Shaping a nanobody against a bacterial peptidase S24/S26A/S26B/S26C domain-containing protein

An isoleucine on a strand of this target offers a binder two things: a greasy side chain to pack against and a backbone open to hydrogen bonds. The starting design, a nanobody of 116 residues, uses both.

Target sequence: MNKYLNSRVLLPIYLCKVEAGFPSPAENYVEQELDLKEHLIRNSDSTFLVRATGKSMVNVGISPGDILIVDKSLEAKNNSIIIVSIDGELTVKRLIKDNENKKSYLKSENLDYPNIDLKIESDTMIWGVVTYSIHKTT

Starting nanobody: QLQLVESGGGLVQAGGSMRLSCAASGTFDANHQGWHRQAPGKQRELVAKIDNQVYLYDDSVKGRFTISRDNTKNTVYLQMNSLKVEDTAVYYCAAQDFSKGFKFYWGQGTQVTVSS

Here is the predicted structure of the unmutated complex.
Amino acid sequence: MNKYLNSRVLLPIYLCKVEAGFPSPAENYVEQELDLKEHLIRNSDSTFLVRATGKSMVNVGISPGDILIVDKSLEAKNNSIIIVSIDGELTVKRLIKDNENKKSYLKSENLDYPNIDLKIESDTMIWGVVTYSIHKTT
Amino acid sequence: QLQLVESGGGLVQAGGSMRLSCAASGTFDANHQGWHRQAPGKQRELVAKIDNQVYLYDDSVKGRFTISRDNTKNTVYLQMNSLKVEDTAVYYCAAQDFSKGFKFYWGQGTQVTVSS
């Protein structure tokens, strides 16, 4: 990254609060200013993008065509949304770590799909943790 | 080019312990490493792996073996406790580096022999 030529683009974040007795236009409640690139991307060397296809993750707000921000440096924890290779094909899953039963499995966010137990013989490889989904509404 | 070198194998009595080491030369994505073993007359089998801090073990070694990694030494370990005669095998470390086209790298192996 060329820091000398890479100026910040600071955008205001507004909070809209309505309390009894307060006039509350959104501009009166600016929480802070934010550079979106710095907010979304903590480490560019470990971050990559994946375009979502299909509807398998709609129950967590990931629609076809969304761009997922993925960080391979993050630990995949219980309930992480991850990019994982299964039999050589990339997919998006929720990782469930059940420490009481000492097992982990992959959960689709679509009720029609079975869970996939993570066993040592499975042909799976975790690529990284999904941190954001970017959905274009227009 | 990634090279993996195992050490720490040898002869041990049943019930004993041993720690294998696998040193890597070169930089790579260390999130995907494992240990395999091949007993005489058997196919090579994956015994333990680390996959982005998810730790997986073959049922035959659960509770006895522990895989770990020291990033400062670029080394992965296999701590083997309560060893049994059936653990006798050549042990190989492996790494898969997705930043290099998912190339699979193997060490040359180290012999572990468990005597009764």
């Amino acid at each position: 990254m060329n820091k000398y030529l890479n100026s910040r683009v600071l955008l205001p974040i507004y909070l809209c609060k309505v309390e009894a007795g307060f006039p509350s236009p959104a501009e009166n409640y600016v929480e802070q200013e934010l550079d979106l690139k710095e907010h979304l991307i903590r480490n560019s060397d470990s971050t990559f993008l994946v375009r979502a296809t299909g509807k398998s993750m709609v129950n967590v707000g990931i629609s076809p065509g969304d761009i997922l921000i993925v960080d391979k440096s993050l630990e995949a924890k219980n309930n992480s949304i991850i990019i994982v290779s299964i039999d050589g094909e990339l997919t998006v899953k929720r990782l469930i770590k059940d420490n009481e039963n000492k097992k982990s499995y992959l959960k689709s966010e679509n009720l029609d799909y079975p869970n996939i137990d993570l066993k040592i013989e499975s042909d799976t490889m975790i690529w990284g943790v999904v941190t954001y989904s970017i959905h274009k509404t227009t | 080019q990634l090279q993996l070198v195992e050490s720490g194998g040898g002869l041990v009595q049943a019930g004993g312990s041993m720690r294998l080491s696998c040193a890597a030369s070169g930089t790579f994505d260390a999130n995907h490493q494992g240990w395999h073993r091949q007993a005489p007359g058997k196919q090579r089998e994956l015994v333990a792996k680390i996959d982005n801090q998810v730790y997986l073990y073959d049922d035959s070694v659960k509770g006895r073996f522990t895989i770990s990694r020291d990033n400062t030494k670029n080394t992965v370990y296999l701590q083997m406790n309560s060893l049994k005669v059936e653990d006798t095998a050549v042990y190989y470390c492996a790494a898969q580096d997705f930043s290099k086209g998912f190339k699979f790298y193997w060490g040359q192996g180290t012999q572990v022999t468990v005597s009764s």

Nothing here is measured in an experiment; all structures and binding effects are computational predictions. Numbering runs sequentially along each chain and follows no antibody scheme.

The isoleucine is target I126, and the binder's CDR1 and CDR2 loops gather around it. CDR3 rests on target K72, M125 and W127, while binder L46 and L56 cover target I120. Each trial mutates the parent, meaning the best binder so far.

Trial 1. Would N52A, in CDR2, likely compromise the binder's hold on the target?

Result: Unlikely; the predicted hold stays about the same. Like asparagine, alanine lies against target I126 and hydrogen bonds to the backbone of target A76. It makes that bond with its own backbone, which suggests the amide side chain is dispensable. The parent is kept.

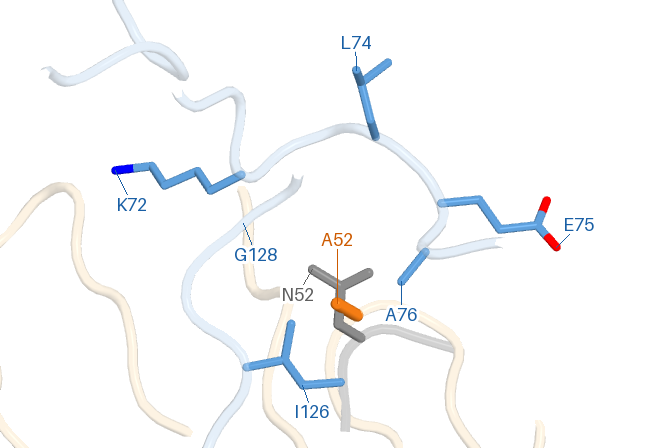
N52A beside target A76 and I126, with the old side chain gray, the new one orange and target residues blue. The close-ups each come from a single predicted structure, whose polar contacts are dashed; the text counts only contacts that most of the models share.

Trial 2. Could you tell me whether L56V+Y57F, in CDR2, is likely to hurt the interaction?

Result: Yes, it is predicted to hurt. In the parent, L56 sits against target L118 and I120, while Y57 only grazes I120. The variant cannot be placed reliably, so its contacts are unknown. Valine may be too short for that hydrophobic patch, but neither mutation is tested alone. Both are dropped.

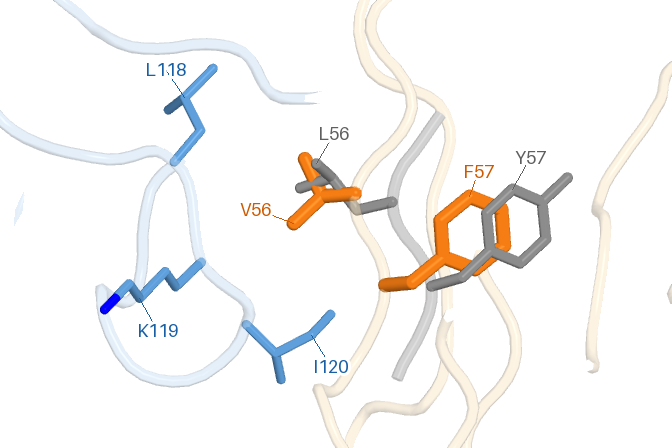
L56V+Y57F near target L118, K119 and I120.

Trial 3. Is F98Y, in CDR3, likely to be harmful to binding?

Result: No, it is predicted to be neutral. Phenylalanine touches target K72 and M125. Tyrosine keeps K72, trades M125 for W127, and hydrogen bonds to the target backbone at I126 and W127. The new bonds may only repay the cost of taking a hydroxyl out of water. The parent stands.

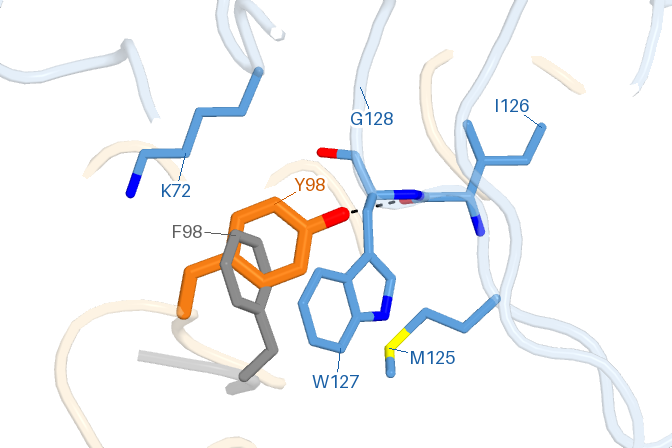
F98Y with target K72, M125, I126 and W127.

Trial 4. Does N31F, in CDR1, weaken or strengthen the association with the target?

Result: It is predicted to do neither. Asparagine's hydrogen bond to the backbone of target K72 gives way to ring packing on target I126 and W127, apparently an even trade. Binder N52 gains a bond to the backbone of target L74, and binder F98 leaves target M125 for F48. The mutation is not kept.

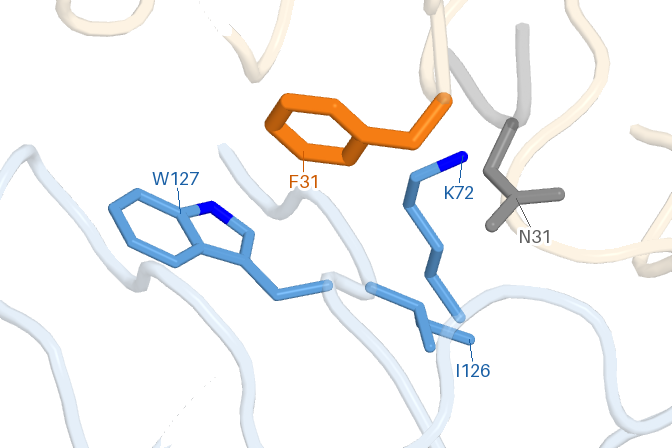
N31F by target K72, I126 and W127, with the old binder laid onto the new pose.

Trial 5. Would H32Y+D51N+N52A+F98P, spread over all three CDRs, likely compromise the binder's hold?

Result: Unlikely; the hold is predicted to tighten, and this becomes the parent. The binder shifts on the target. Its Y32 keeps target M125 but gives up histidine's contacts with I126. Binder N51 retains aspartate's packing and backbone bond at target I126 while leaving M125, and binder A52 still meets target A76 and I126. Proline makes no lasting contact where phenylalanine touched target K72 and M125.

Binder N31 now leans on target K72 and moves its hydrogen bond to the I126 backbone. Binder F102 leaves target M125, and binder D58 nears the similarly charged target E121. Removing a negative charge beside the target strand may help, but no single mutation can take the credit.

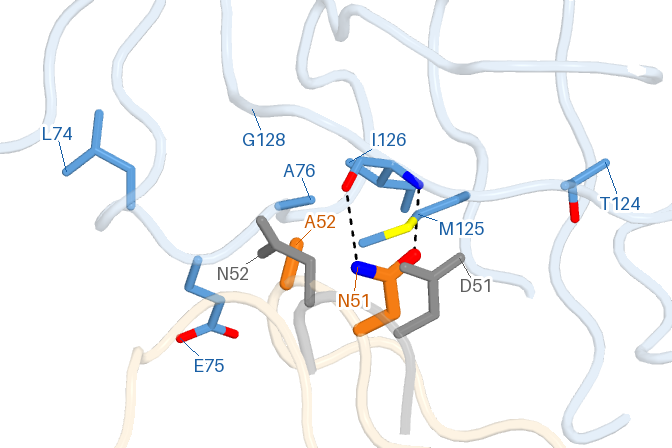
D51N+N52A among target A76, M125 and I126.

Trial 6. Could you say whether D29F+V54I, in CDR1 and CDR2, is likely to hurt the interaction?

Result: Yes, the predicted interaction suffers. Aspartate forms a salt bridge with target K72, whereas phenylalanine finds no stable partner. Isoleucine extends valine's contact with target I126 to L95 and K97, but binder N31 stops packing on target K72. The losses at that lysine may outweigh both the added packing and the departure of binder D58 and D59 from the acidic target E121. The parent is unchanged.

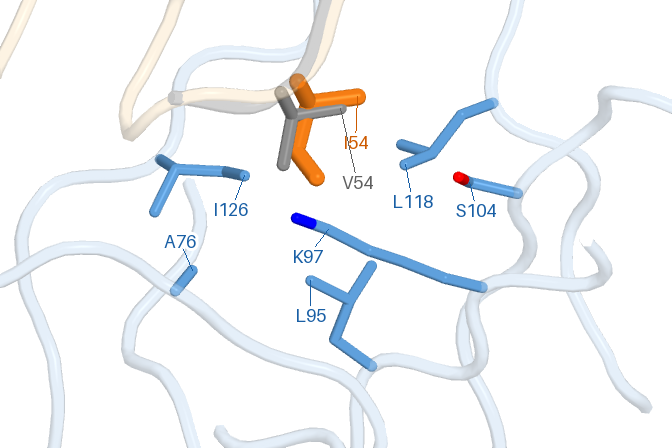
V54I facing target L95, K97 and I126.

Trial 7. Is N31F likely to be harmful to binding in the present parent?

Result: Yes, it is predicted to be very harmful. Here asparagine rests on target K72 and bonds to the I126 backbone, and with phenylalanine no dependable pose emerges. The ring cannot make that bond and may not fit the shifted interface. A mutation tolerated in one parent can thus be costly in another. N31 stays.

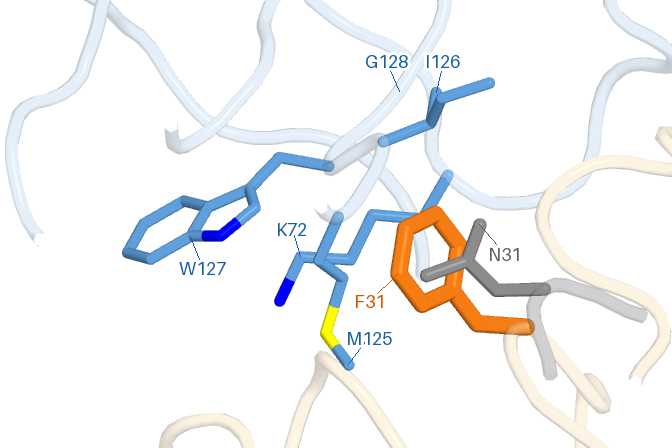
N31F alongside target K72 and the strand from M125 to G128.

Trial 8. Does A52M+D58A+S99N+G101E, in CDR2 and CDR3, weaken or strengthen the association?

Result: It weakens the predicted association. Methionine keeps alanine's contacts and adds target K72 and G128, while D58A removes a like charge near target E121. However, binder positions 99 and 101 lose their backbone hydrogen bonds to target K72, and binder N31 lets go of target K72 and I126. Those losses plausibly dominate, though the mutation responsible is unclear. None is carried forward.

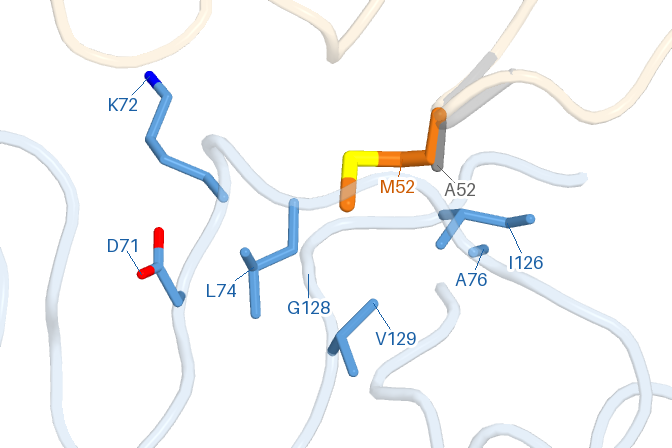
A52M amid target K72, A76, I126 and G128.

Trial 9. Would Q53G, in CDR2, likely compromise the hold on the target?

Result: Unlikely; the modelled hold tightens, and Q53G joins the parent. Glycine gives up glutamine's packing on target E75 but keeps the backbone bond to target K97. Binder R69 now forms a salt bridge with that glutamate, and binder K49 settles on target I120. Removing the side chain may clear the way for the charged pair.

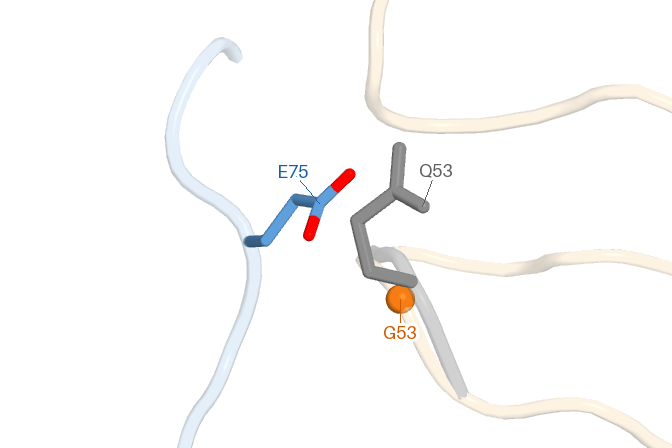
Q53G next to target E75.

Trial 10. Could you let me know whether Q33V+V54I, in CDR1 and CDR2, is likely to hurt the interaction?

Result: Yes, it is expected to hurt badly. Neither residue at binder position 33 holds a target contact, and isoleucine meets target L95 and I126 just as valine does. Yet the binder's R69 salt bridge, K49 packing and G53 backbone bond all vanish. The mutated residues' own contacts do not explain this; a change in loop shape is possible. The parent is retained.

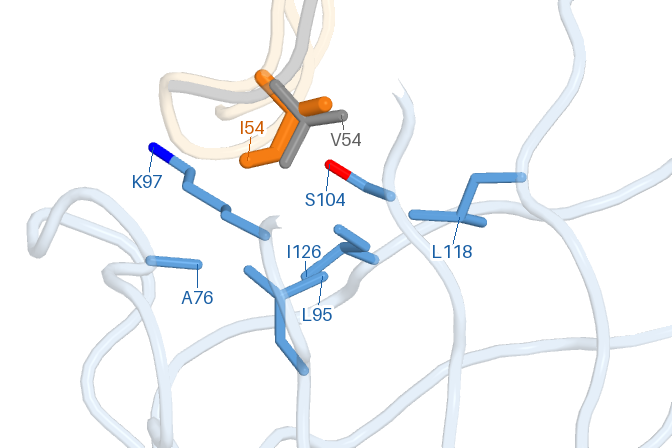
V54I with target A76, L95, K97 and I126.

Trial 11. Is D29I+A30N+A52N+F104L, across the three CDRs, likely to be harmful to binding?

Result: Yes, the prediction is that it harms binding. Isoleucine exchanges the salt bridge to target K72 for contact with S73. Binder N30 bonds to target E75, which alanine only brushed, and binder N52 adds bonds to the target backbone at K72 and L74. Leucine loses phenylalanine's contact with target M125, and binder K49 leaves target I120. The extra hydrogen bonds apparently fail to cover the losses, and the set is dropped.

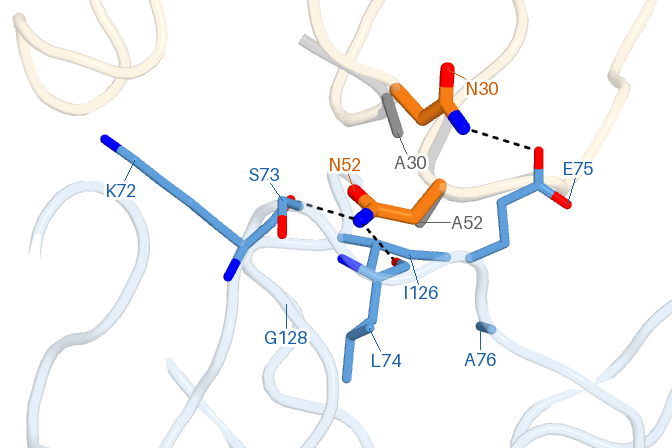
A30N+A52N along the target loop from K72 to A76.

Trial 12. Does N31F weaken or strengthen the association now that the parent carries G53?

Result: It weakens the computed association. Asparagine only skims target K72 and the I126 strand in this parent, while phenylalanine presses on target K72, I126 and W127. But binder D29 loses its salt bridge, and binder K49 and L56 both leave target I120. The ring may gain local contact by displacing the rest of the binder. The parent stands.

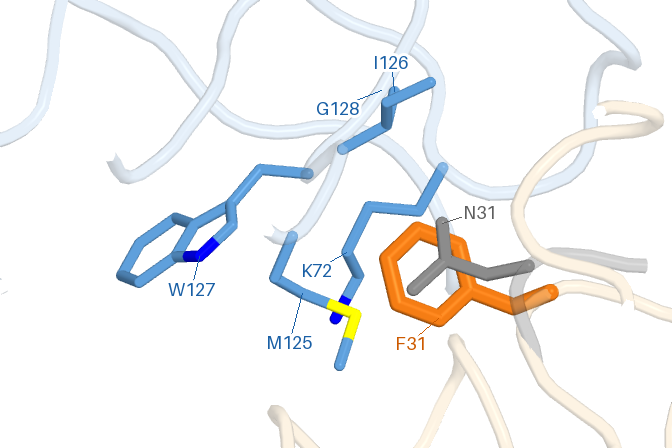
N31F near target K72, I126 and W127.

Trial 13. Would D29I+F102G, in CDR1 and CDR3, likely compromise the binder's hold?

Result: Unlikely; a firmer hold is predicted, and both mutations enter the parent. Isoleucine replaces the salt bridge with packing on target D45, S46 and K72. Glycine gives up the ring's contacts with target F48, K72 and W127, and binder D97 takes over the salt bridge to K72. Binder L56 adds target K119, while binder K49, G101 and F104 each lose a contact. Since D29I also appears in the unfavorable trial 11, its value may depend on CDR3 rearranging to pair with the lysine.

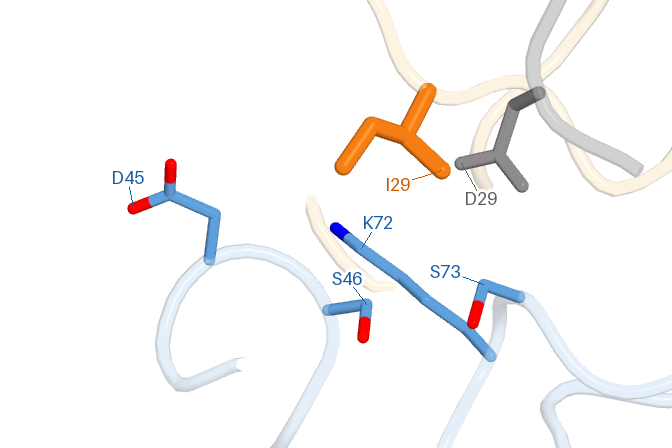
D29I beside target D45, S46 and K72.

Trial 14. Could you tell me whether F28I+I29F+N31F+Q96A, in CDR1 and CDR3, is likely to hurt the interaction?

Result: Yes, the modelled interaction is weaker. Binder F29 touches target S73 in place of isoleucine's three partners. Binder F31 keeps target K72 but loses asparagine's bonds to the I126 and W127 backbone. Binder positions 28 and 96 have little or no target contact either way, and binder S99 leaves target F48. The two new rings are plausible causes, though not isolated here. The parent is kept.

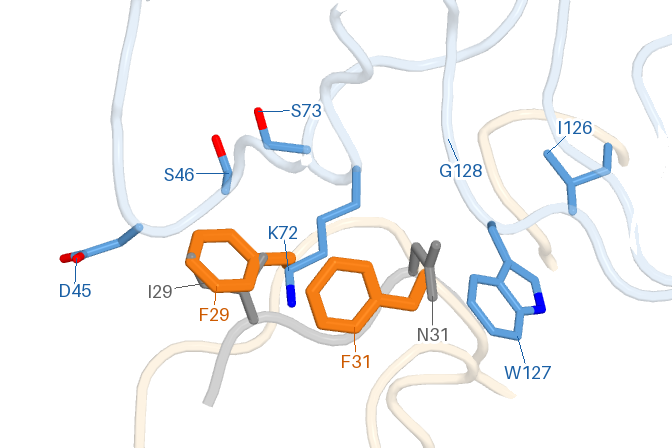
I29F+N31F with target D45, S46, K72, S73, I126 and W127.

Trial 15. Is I29L+G53S, in CDR1 and CDR2, likely to be harmful to binding?

Result: Yes, predicted binding falls sharply. Leucine keeps target D45 but misses S46 and K72, suggesting that side-chain branching matters here. Serine keeps the backbone bond to target K97 and touches E75, as the less favored glutamine did. Either change could contribute, and neither is kept.

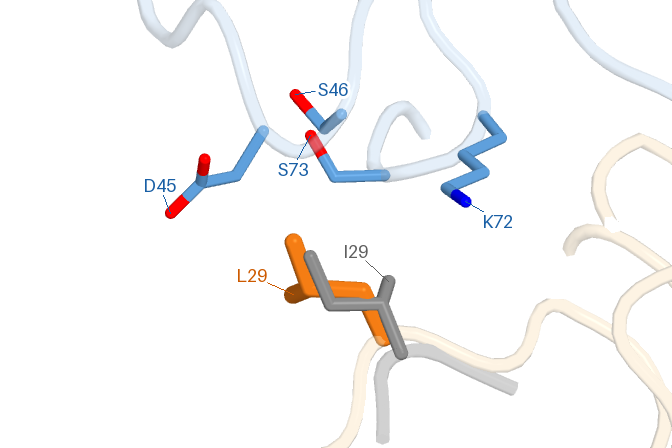
I29L by target D45, S46 and K72.

The best design overall comes from trial 13. It carries D29I+H32Y+D51N+N52A+Q53G+F98P+F102G, has a confidently modelled interface, and is predicted to bind far better than the start.

Final nanobody: QLQLVESGGGLVQAGGSMRLSCAASGTFIANYQGWHRQAPGKQRELVAKINAGVYLYDDSVKGRFTISRDNTKNTVYLQMNSLKVEDTAVYYCAAQDPSKGGKFYWGQGTQVTVSS

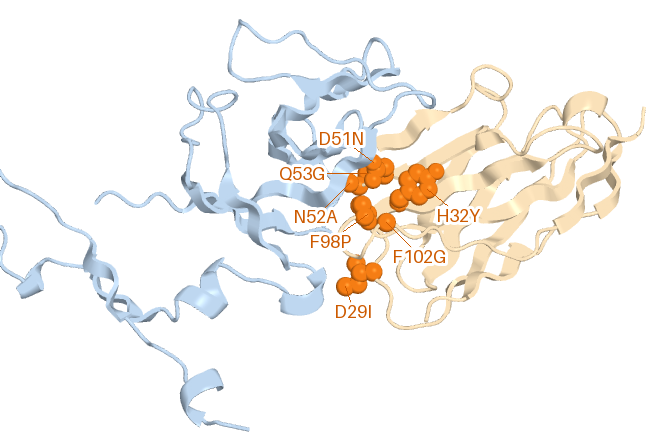
The whole final complex, with the target pale blue, the binder pale orange and side chains that differ from the start as orange spheres.

What does this target want from a binder? At the target's I126 strand, the predictions favor compact polar side chains that bond to backbone, as binder N31 and N51 do, flanked by packing from binder Y32, A52, V54 and P98. Binder L46 and L56 supply hydrophobic cover for the loop around target I120. Target K72 is best served by both packing and polar partners: binder I29 lies against it, D97 pairs with its charge and S99 hydrogen bonds to it. Glycine is favored at binder position 53, and at 102 together with I29.

The predictions argue against phenylalanine at binder position 31 once the pose has shifted. They also disfavor combinations that shorten binder L56, enlarge V54 or A52, or put leucine or phenylalanine at 29. Extra contact at one position is a poor bargain when it loosens the modelled hold on target K72 or I120.